# Fitting a minibinder to a Uma2 family endonuclease

How do you cover greasy side chains when charged ones sit right beside them? This site on a Uma2 family endonuclease from Bacteroidota mixes tryptophan, leucine and isoleucine with glutamates, arginines and lysines, whose charges are costly to bury without a partner.

Target sequence: MGDIAVKEAPRKVKQPKKISIETFLRKYRKGGPGVKYEYNKGIIEKTEAMKFKEQFIANNIVNHFEKTKAAGEGGKIVQELEVWTSSDQWRKPDLSYITVEQTRAAAKGEEPIPEFIIEVISKNDKINEVKNKVYEYFNAGVKVLWHIFPEIKTVDVYRSPEDIQICSGSKICSAEPAVKGLKIKAKDIFKLP

Starting binder, 63 residues: MDEEFMERQIARLVEDFRQGRISFRDAWFALKAVANEQGLTEEEKDEVLDRLTLRIEAVKAAQ

This is the structural model for those sequences.
């Protein structure tokens, strides 16, 4: 009879074991060399931290940001901000924009969501996790999201999960309306110093 | 850091969680706010958040 041979069955070897957010934060929050862990409703998602060779991209963006009215008003672009996108989802985006008001609110124990997030996408990132995270960010209150692809020198500018502008060369990557006045040509994001 | 003060704050937040008055997320952000007010370094903030988290884990395991 073959019914046992047909069905290895209740061994869910492809389903990762779910853990609580408390256990996740205790064991995984700090990451490791070159790697970050994020949490999605019981599931740990492994991502790569921004590489040293990619830091110039962040520097280019910050340099353009510093010329904006938002920067003049005390806004900051920060790296590796811990973001609770919900009570059971926790993210660590590469770059985030925070207002001075959000900085003050967080110091008082409030839970602001950055309205502009930038993720540098690695070839080792899992595409379905990357795409699902887009919806999660916008559901949490993000207004503009950039996906930066260093290998092909392109930027995907999201203004919603279904409103995407693909930018390369002289095309403008806009962080509006989240960051008024922040507009950068895609090629300037990738310009070596 | 003022260890006795921070321990009292952690204990209060853990009890509030045990009683269902606040969520773990609420306790996390409340402790961060206290840590900021006390001028804790980033390493010290990590330590107190780990202590909170471990205790809340234990409360959930006992339920």
């Amino acid at each position: 009879m073959g019914d046992i041979a047909v069905k290895e069955a209740p061994r869910k070897v492809k389903q990762p074991k779910k853990i609580s957010i408390e256990t996740f934060l205790r064991k995984y929050r700090k990451g490791g060399p070159g790697v970050k862990y994020e949490y999605n409703k019981g599931i740990i998602e492994k991502t790569e931290a921004m590489k040293f060779k990619e830091q110039f991209i962040a520097n280019n963006i910050v340099n353009h940001f510093e010329k904006t009215k938002a920067a003049g008003e005390g806004g900051k672009i920060v790296q590796e901000l811990e973001v609770w996108t919900s009570s059971d989802q926790w993210r660590k985006p590469d770059l985030s924009y925070i207002t001075v008001e959000q900085t003050r609110a967080a110091a008082k124990g409030e839970e602001p969501i950055p309205e502009f997030i930038i993720e540098v996408i690695s070839k080792n990132d899992k595409i379905n996790e990357v795409k699902n995270k887009v919806y999660e960010y916008f559901n949490a209150g993000v207004k503009v999201l950039w996906h930066i692809f260093p290998e092909i020198k392109t930027v995907d500018v999201y203004r919603s999960p279904e409103d995407i502008q693909i930018c390369s060369g002289s095309k403008i990557c806009s962080a509006e309306p989240a960051v008024k006045g922040l507009k950068i040509k895609a090629k300037d994001i990738f310009k070596l110093p | 850091m003022d260890e006795e003060f921070m321990e009292r704050q952690i204990a209060r937040l853990v009890e509030d969680f045990r009683q269902g008055r606040i969520s773990f997320r609420d306790a996390w952000f409340a402790l961060k706010a206290v840590a900021n007010e006390q001028g804790l370094t980033e390493e010290e903030k990590d330590e107190v958040l780990d202590r909170l988290t471990l205790r809340i884990e234990a409360v959930k395991a006992a339920q």

The binder faces the site with its second and third helices. Each variant is made from the best design so far, the baseline, and compared with it. All structures and binding outcomes here are computed predictions, not measurements.

## F24L/T53V

Binder F24, on helix 2, rests against the target's I21, E22, L25 and W84, while T53, on helix 3, touches E22. The predicted verdict on F24L/T53V is improved binding, making it the baseline.

L24 keeps E22 and W84, and V53 reaches E22, L25 and R26. Replacing a hydroxyl with a methyl plausibly suits the carbon-rich parts of those side chains, though either mutation could be responsible.

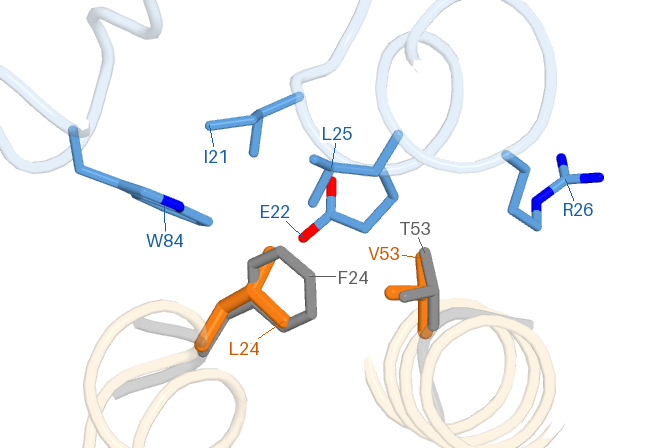
F24L/T53V near target I21, E22, L25, R26 and W84, with old side chains gray, new ones orange and target residues blue. Throughout, dashed lines are the polar contacts of just the one model drawn; the description keeps to bonds found in a majority of the models.

## R25V/A33G

On helix 2, R25 hydrogen-bonds to the target's W84 backbone, touches W84 and S86, and forms a salt bridge with E111. A33 grazes target residues A106 to G109. With R25V/A33G, the computed outcome is a large decline.

V25 touches W84 and S87 but loses the polar links. Glycine may also loosen the helix.

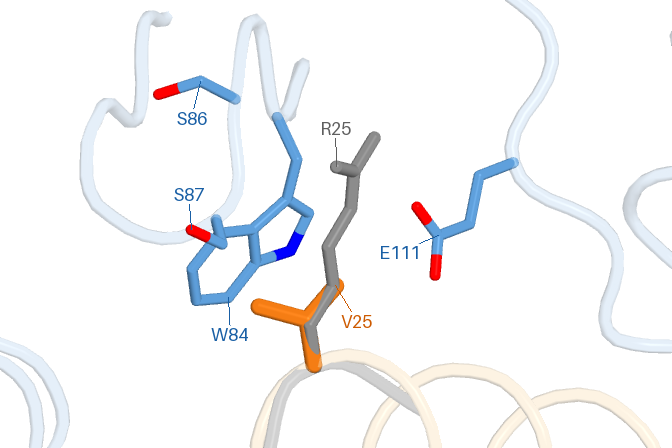
R25V beside target W84, S86, S87 and E111.

## E57Q

Binder E57, on helix 3, lies against the target's E22 and pairs with its R26. The E57Q variant is predicted to be the stronger binder and becomes the baseline.

Q57 stays against E22 and trades the salt bridge for a hydrogen bond to target T23. Removing a negative charge beside E22 probably helps.

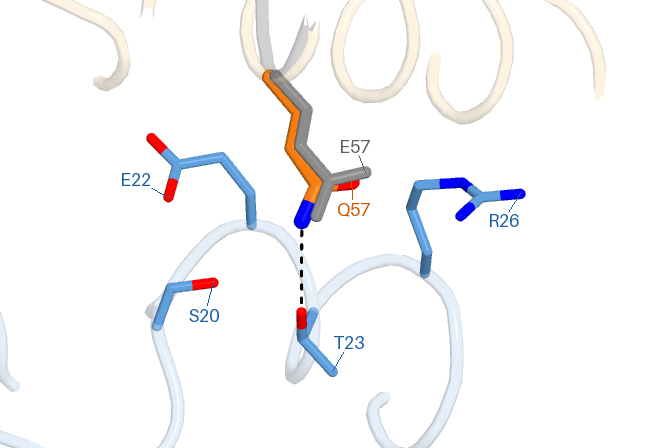
E57Q with target S20, E22, T23 and R26.

## R25L/K60A

Binder R25 engages the target's W84 and E111, while K60, on helix 3, forms a salt bridge with E22. The modelled affinity of R25L/K60A is far lower than the baseline's.

No reliable bound arrangement emerges, so new contacts cannot be read. Leaving those glutamates without their positive partners is a plausible cause.

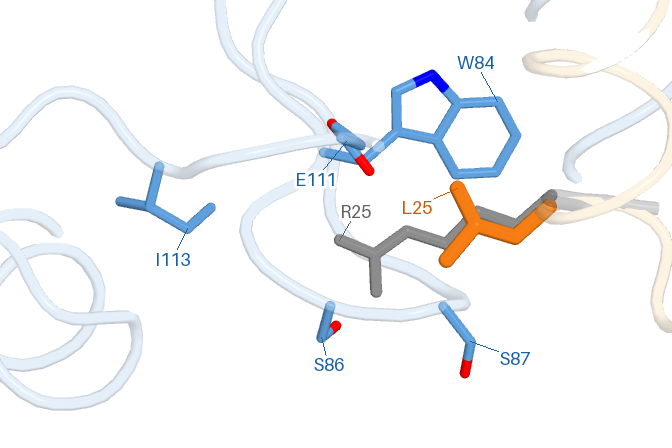
R25L, superimposed on the baseline's pose, near target W84, S86, S87 and E111.

## R25K/K60R

The same binder residues, facing target W84, E111 and E22, now exchange identities. Here R25K/K60R keeps predicted binding about steady, and the baseline stays.

K25 loses the backbone hydrogen bond but still touches W84 and pairs with E111, while R60 pairs with E22. Long, positive side chains seem interchangeable in this combination.

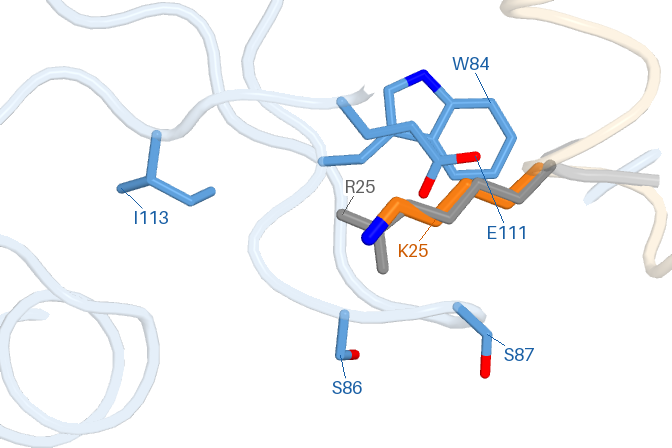
R25K beside target W84, S86, S87, E111 and I113.

## R25Y

Consider R25Y, which replaces only the arginine linking the binder to target W84 and E111. It badly hurts predicted binding.

The binder can no longer be placed with confidence. A rigid, neutral ring presumably cannot reproduce arginine's flexible reach and charge.

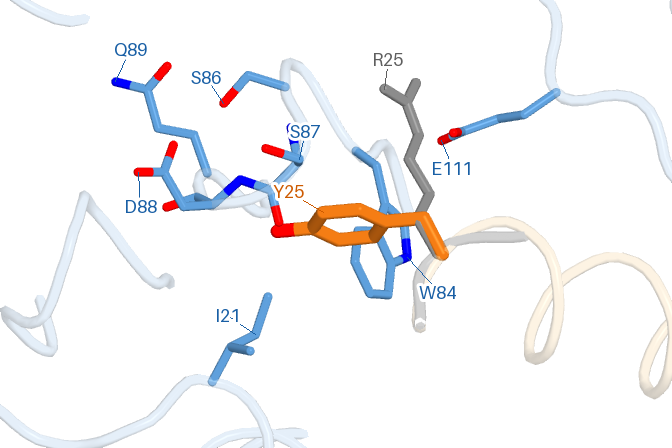
R25Y, overlaid on the baseline's pose, among target residues including I21, W84, S87 and E111.

## L24M/V53T

Binder L24 touches the target's E22 and W84, and V53 sits against its E22, L25 and R26. The computed verdict on L24M/V53T is much weaker binding.

The bound position becomes uncertain. Restoring threonine may undo useful nonpolar contact, but methionine's effect cannot be separated out.

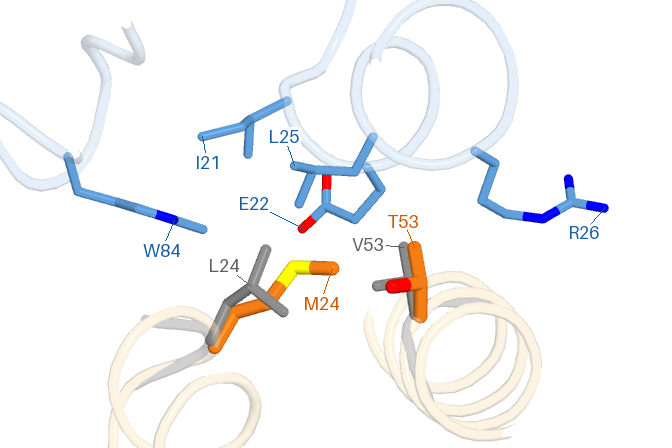
L24M/V53T, placed on the baseline's pose, with target I21, E22, L25, R26 and W84.

## D50E

Binder D50, on helix 3, only skims the target's L25, R26 and K30. D50E lengthens it by a carbon, and the predicted outcome is essentially no change. The baseline keeps aspartate.

E50 just brushes R26, which may explain the indifference. Binder Q57 gains a hydrogen bond to R26 without evident benefit.

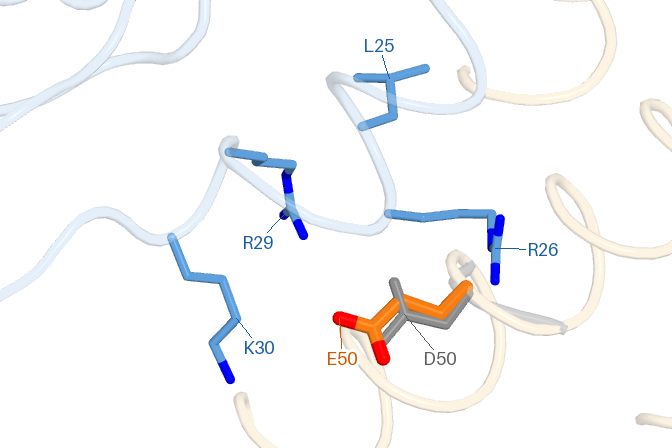
D50E near target L25, R26, R29 and K30.

## L54P/K60R

On helix 3, L54 leans on the target's R26 and K60 pairs with its E22. The L54P/K60R variant is expected to be a far weaker binder.

P54 nearly loses R26, although R60 keeps the salt bridge and Q57 gains a hydrogen bond to R26. Proline is the likelier culprit, since it disrupts helices and K60R was tolerated alongside R25K.

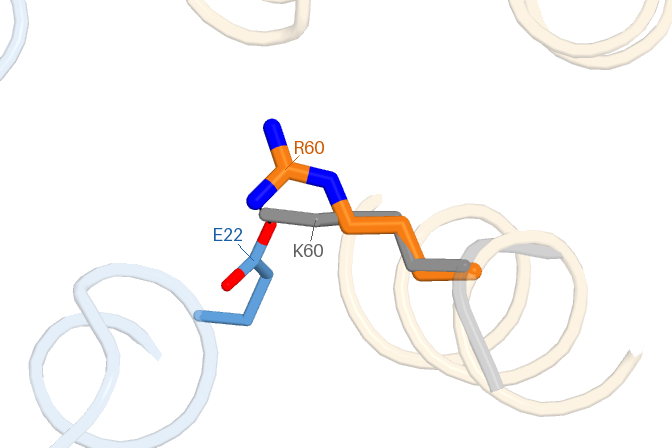
K60R next to target E22.

## A33Y

Binder A33 makes only glancing contact with the target's A106 to G109. With A33Y, modelled affinity is lower than the baseline's.

Y33 settles against A107 and K108, so added contact does not explain the decline. The ring may crowd this edge of the site.

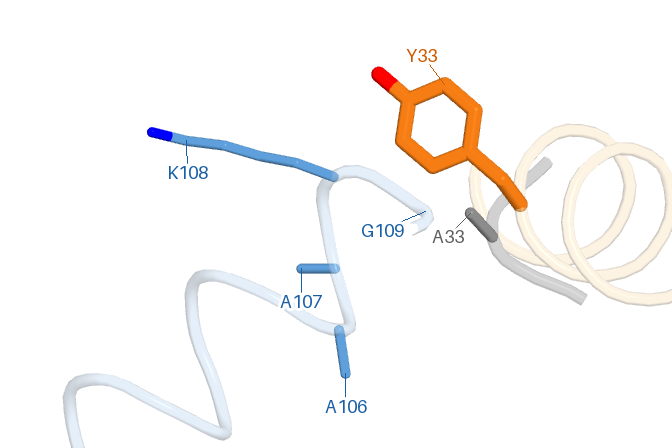
A33Y facing target A106, A107, K108 and G109.

## R25K/A33D

Binder R25 holds the target's W84 and E111, while A33 lies near its K108. Here R25K/A33D sharply lowers predicted binding.

K25 retains only W84, and D33 touches K108 without forming a salt bridge. Because lysine was tolerated earlier, suspicion falls on aspartate, a poor helix former that is costly to shield from water.

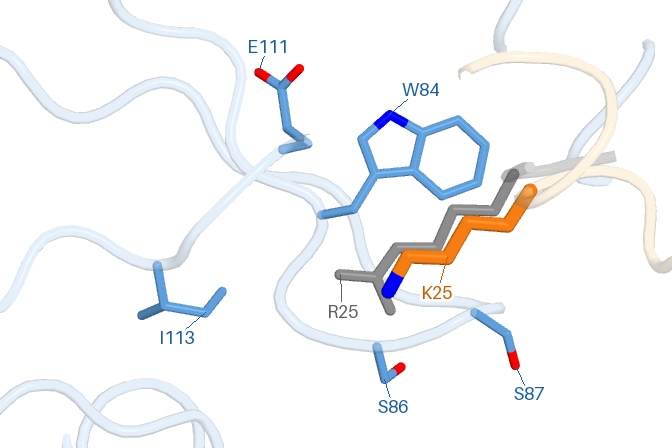
R25K with target W84, S86, S87, E111 and I113.

## D26Q/F29L

Next comes D26Q/F29L, on helix 2. D26 has no lasting target contact, and F29 lies against the target's W84 and E111. The pair helps predicted binding and becomes the baseline.

L29 touches target G109 and E111. Binder K32 and D50 gain salt bridges to target E111 and R26 respectively, and L24 reaches I21. Binder R25 exchanges its earlier polar links for a hydrogen bond to E111's backbone. D26 sat near E111 in the starting design, so reduced repulsion may contribute, as may leucine's smaller size.

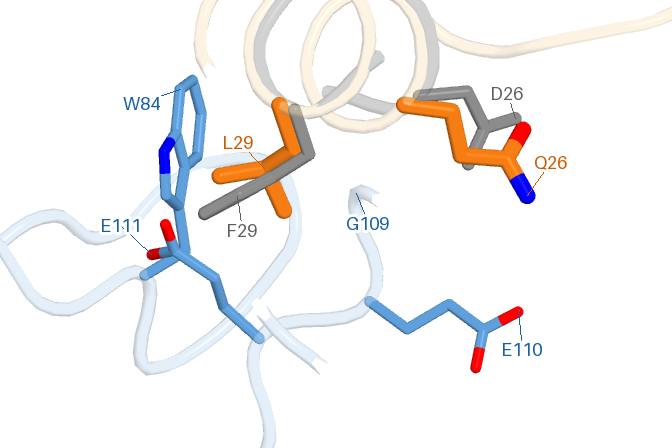
D26Q/F29L near target W84, G109, E110 and E111.

## R25V/L29F

Binder R25 now contacts the target's W84 and the backbone of E111, while L29 meets G109 and E111. The modelled verdict on R25V/L29F is weaker binding.

V25 touches W84, S87 and E111, and F29 spreads across W84 and G109 to E111. Binder K32 loses its salt bridge, and D50 switches from target R26 to K30. The extra contact apparently cannot replace the polar links to E111.

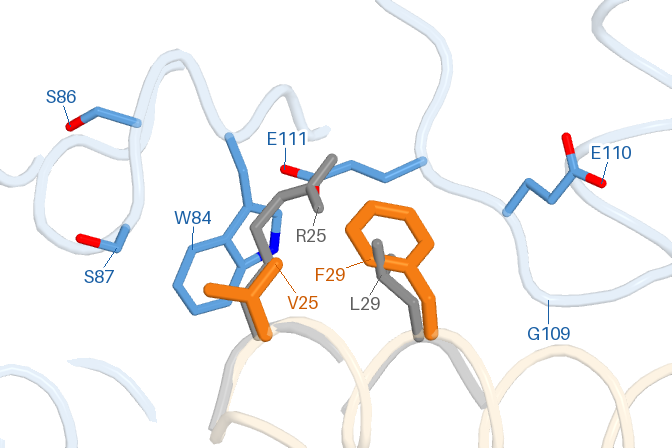
R25V/L29F among target W84, S86, S87, G109, E110 and E111.

## L24V/L29I

Binder L24 touches the target's I21 and E22, and L29 its G109 and E111. The change is L24V/L29I, and the predicted outcome is a decline.

V24 keeps only I21, although I29 adds W84 and E110, and binder K32 gains a salt bridge to target E82. Valine may be too short, and both replacements branch near the backbone, which suits helices less well.

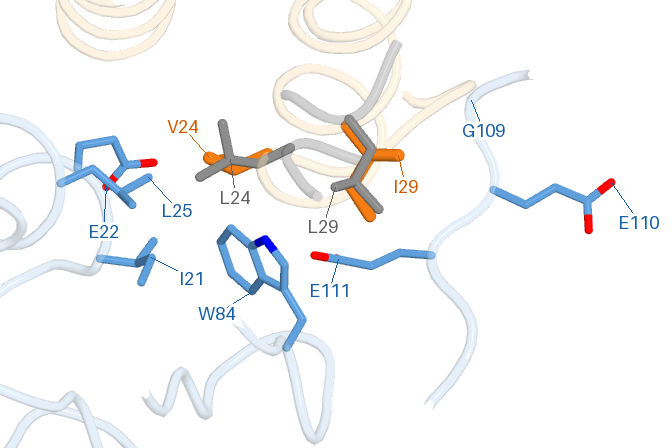
L24V/L29I with target I21, E22, L25, W84 and G109 to E111.

## A33F/L54S

Binder A33 skirts the target's A106 to G109, and L54 rests on its R26. Built from the baseline, A33F/L54S is predicted to be the weaker binder.

F33 contacts A107, K108 and G109, while S54 still touches R26. The contacts give no clear explanation, though bulk at 33 or lost nonpolar surface at 54 could contribute.

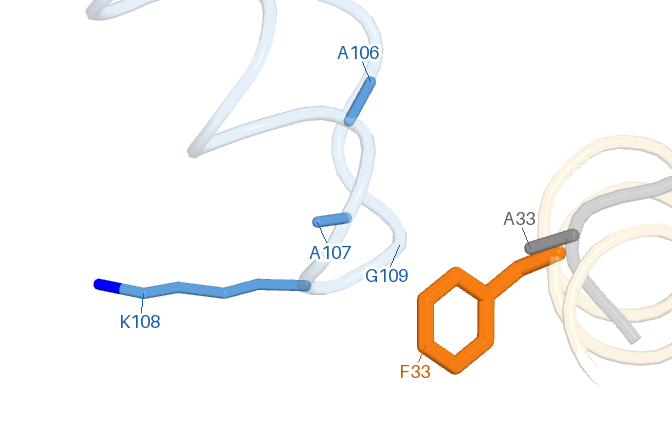
A33F facing target A106, A107, K108 and G109.

## R25V

Binder R25, lying on target W84 and hydrogen-bonded to E111's backbone, now changes alone. The computed affinity of R25V is far lower.

V25 touches W84 and S87 but loses E111, and binder D50 again shifts from target R26 to K30. New links from binder K32 to E82 and Q57 to R26 do not compensate. This isolates the mutation's cost and suggests that position 25 needs length and a polar tip.

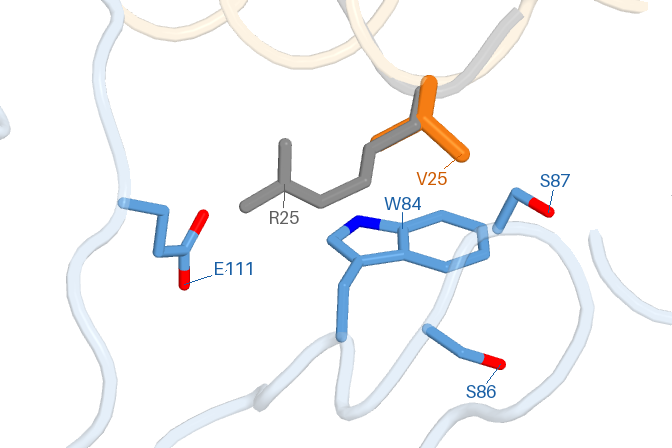
R25V near target W84, S86, S87 and E111.

## W28Y/A33V

Now take W28Y/A33V. Binder W28, on helix 2, spans the target's L25, R29 and W84, while A33 grazes A106 to G109. The pair greatly hurts predicted binding.

Y28 keeps L25 and W84 and hydrogen-bonds to R29, while V33 meets A107. Binder L29 loses target G109, D50 trades R26 for K30, and K32 gains E82. A smaller ring at 28 or crowding at 33 might shift the helix, but neither is tested alone.

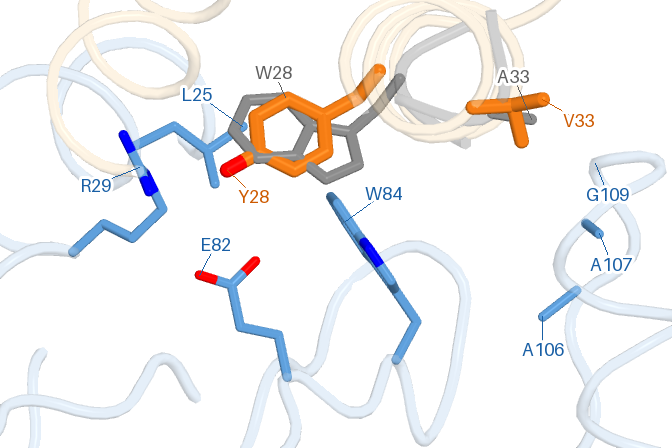
W28Y/A33V with target L25, R29, E82, W84, A106, A107 and G109.

## The resulting design

The best design is the D26Q/F29L variant, which carries F24L/D26Q/F29L/T53V/E57Q in all. It is predicted to bind far better than the start, with a confidently modelled interface.

Final sequence: MDEEFMERQIARLVEDFRQGRISLRQAWLALKAVANEQGLTEEEKDEVLDRLVLRIQAVKAAQ

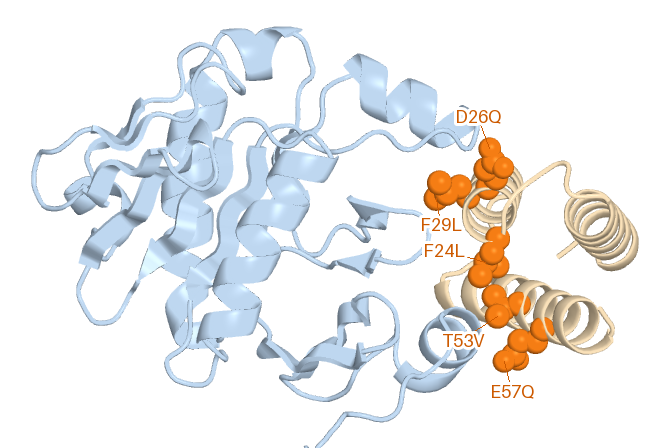
The final complex, with the target pale blue, the binder pale orange and side chains that differ from the start as orange spheres.

## What this target wants

The predictions favor a nonpolar center, with binder L24, W28 and V53 covering the target's I21, E22, L25 and W84. Leucines flank it, at 29 against target G109 and E111 and at 54 against R26.

Around that center, they favor a long, positive side chain at 25, beside target W84 and E111, and neutral glutamines over acids at 57 and possibly 26. Binder K32 and K60 answer the target's E111 and E22, while D46 and D50 answer its R29, K30 and R26.

They disfavor valine, leucine or tyrosine at 25, proline within helix 3, and replacing alanine at 33, where every variant tried fares worse. Many of these preferences rest on paired mutations, so the firmest are those isolated at 25, 33 and 57.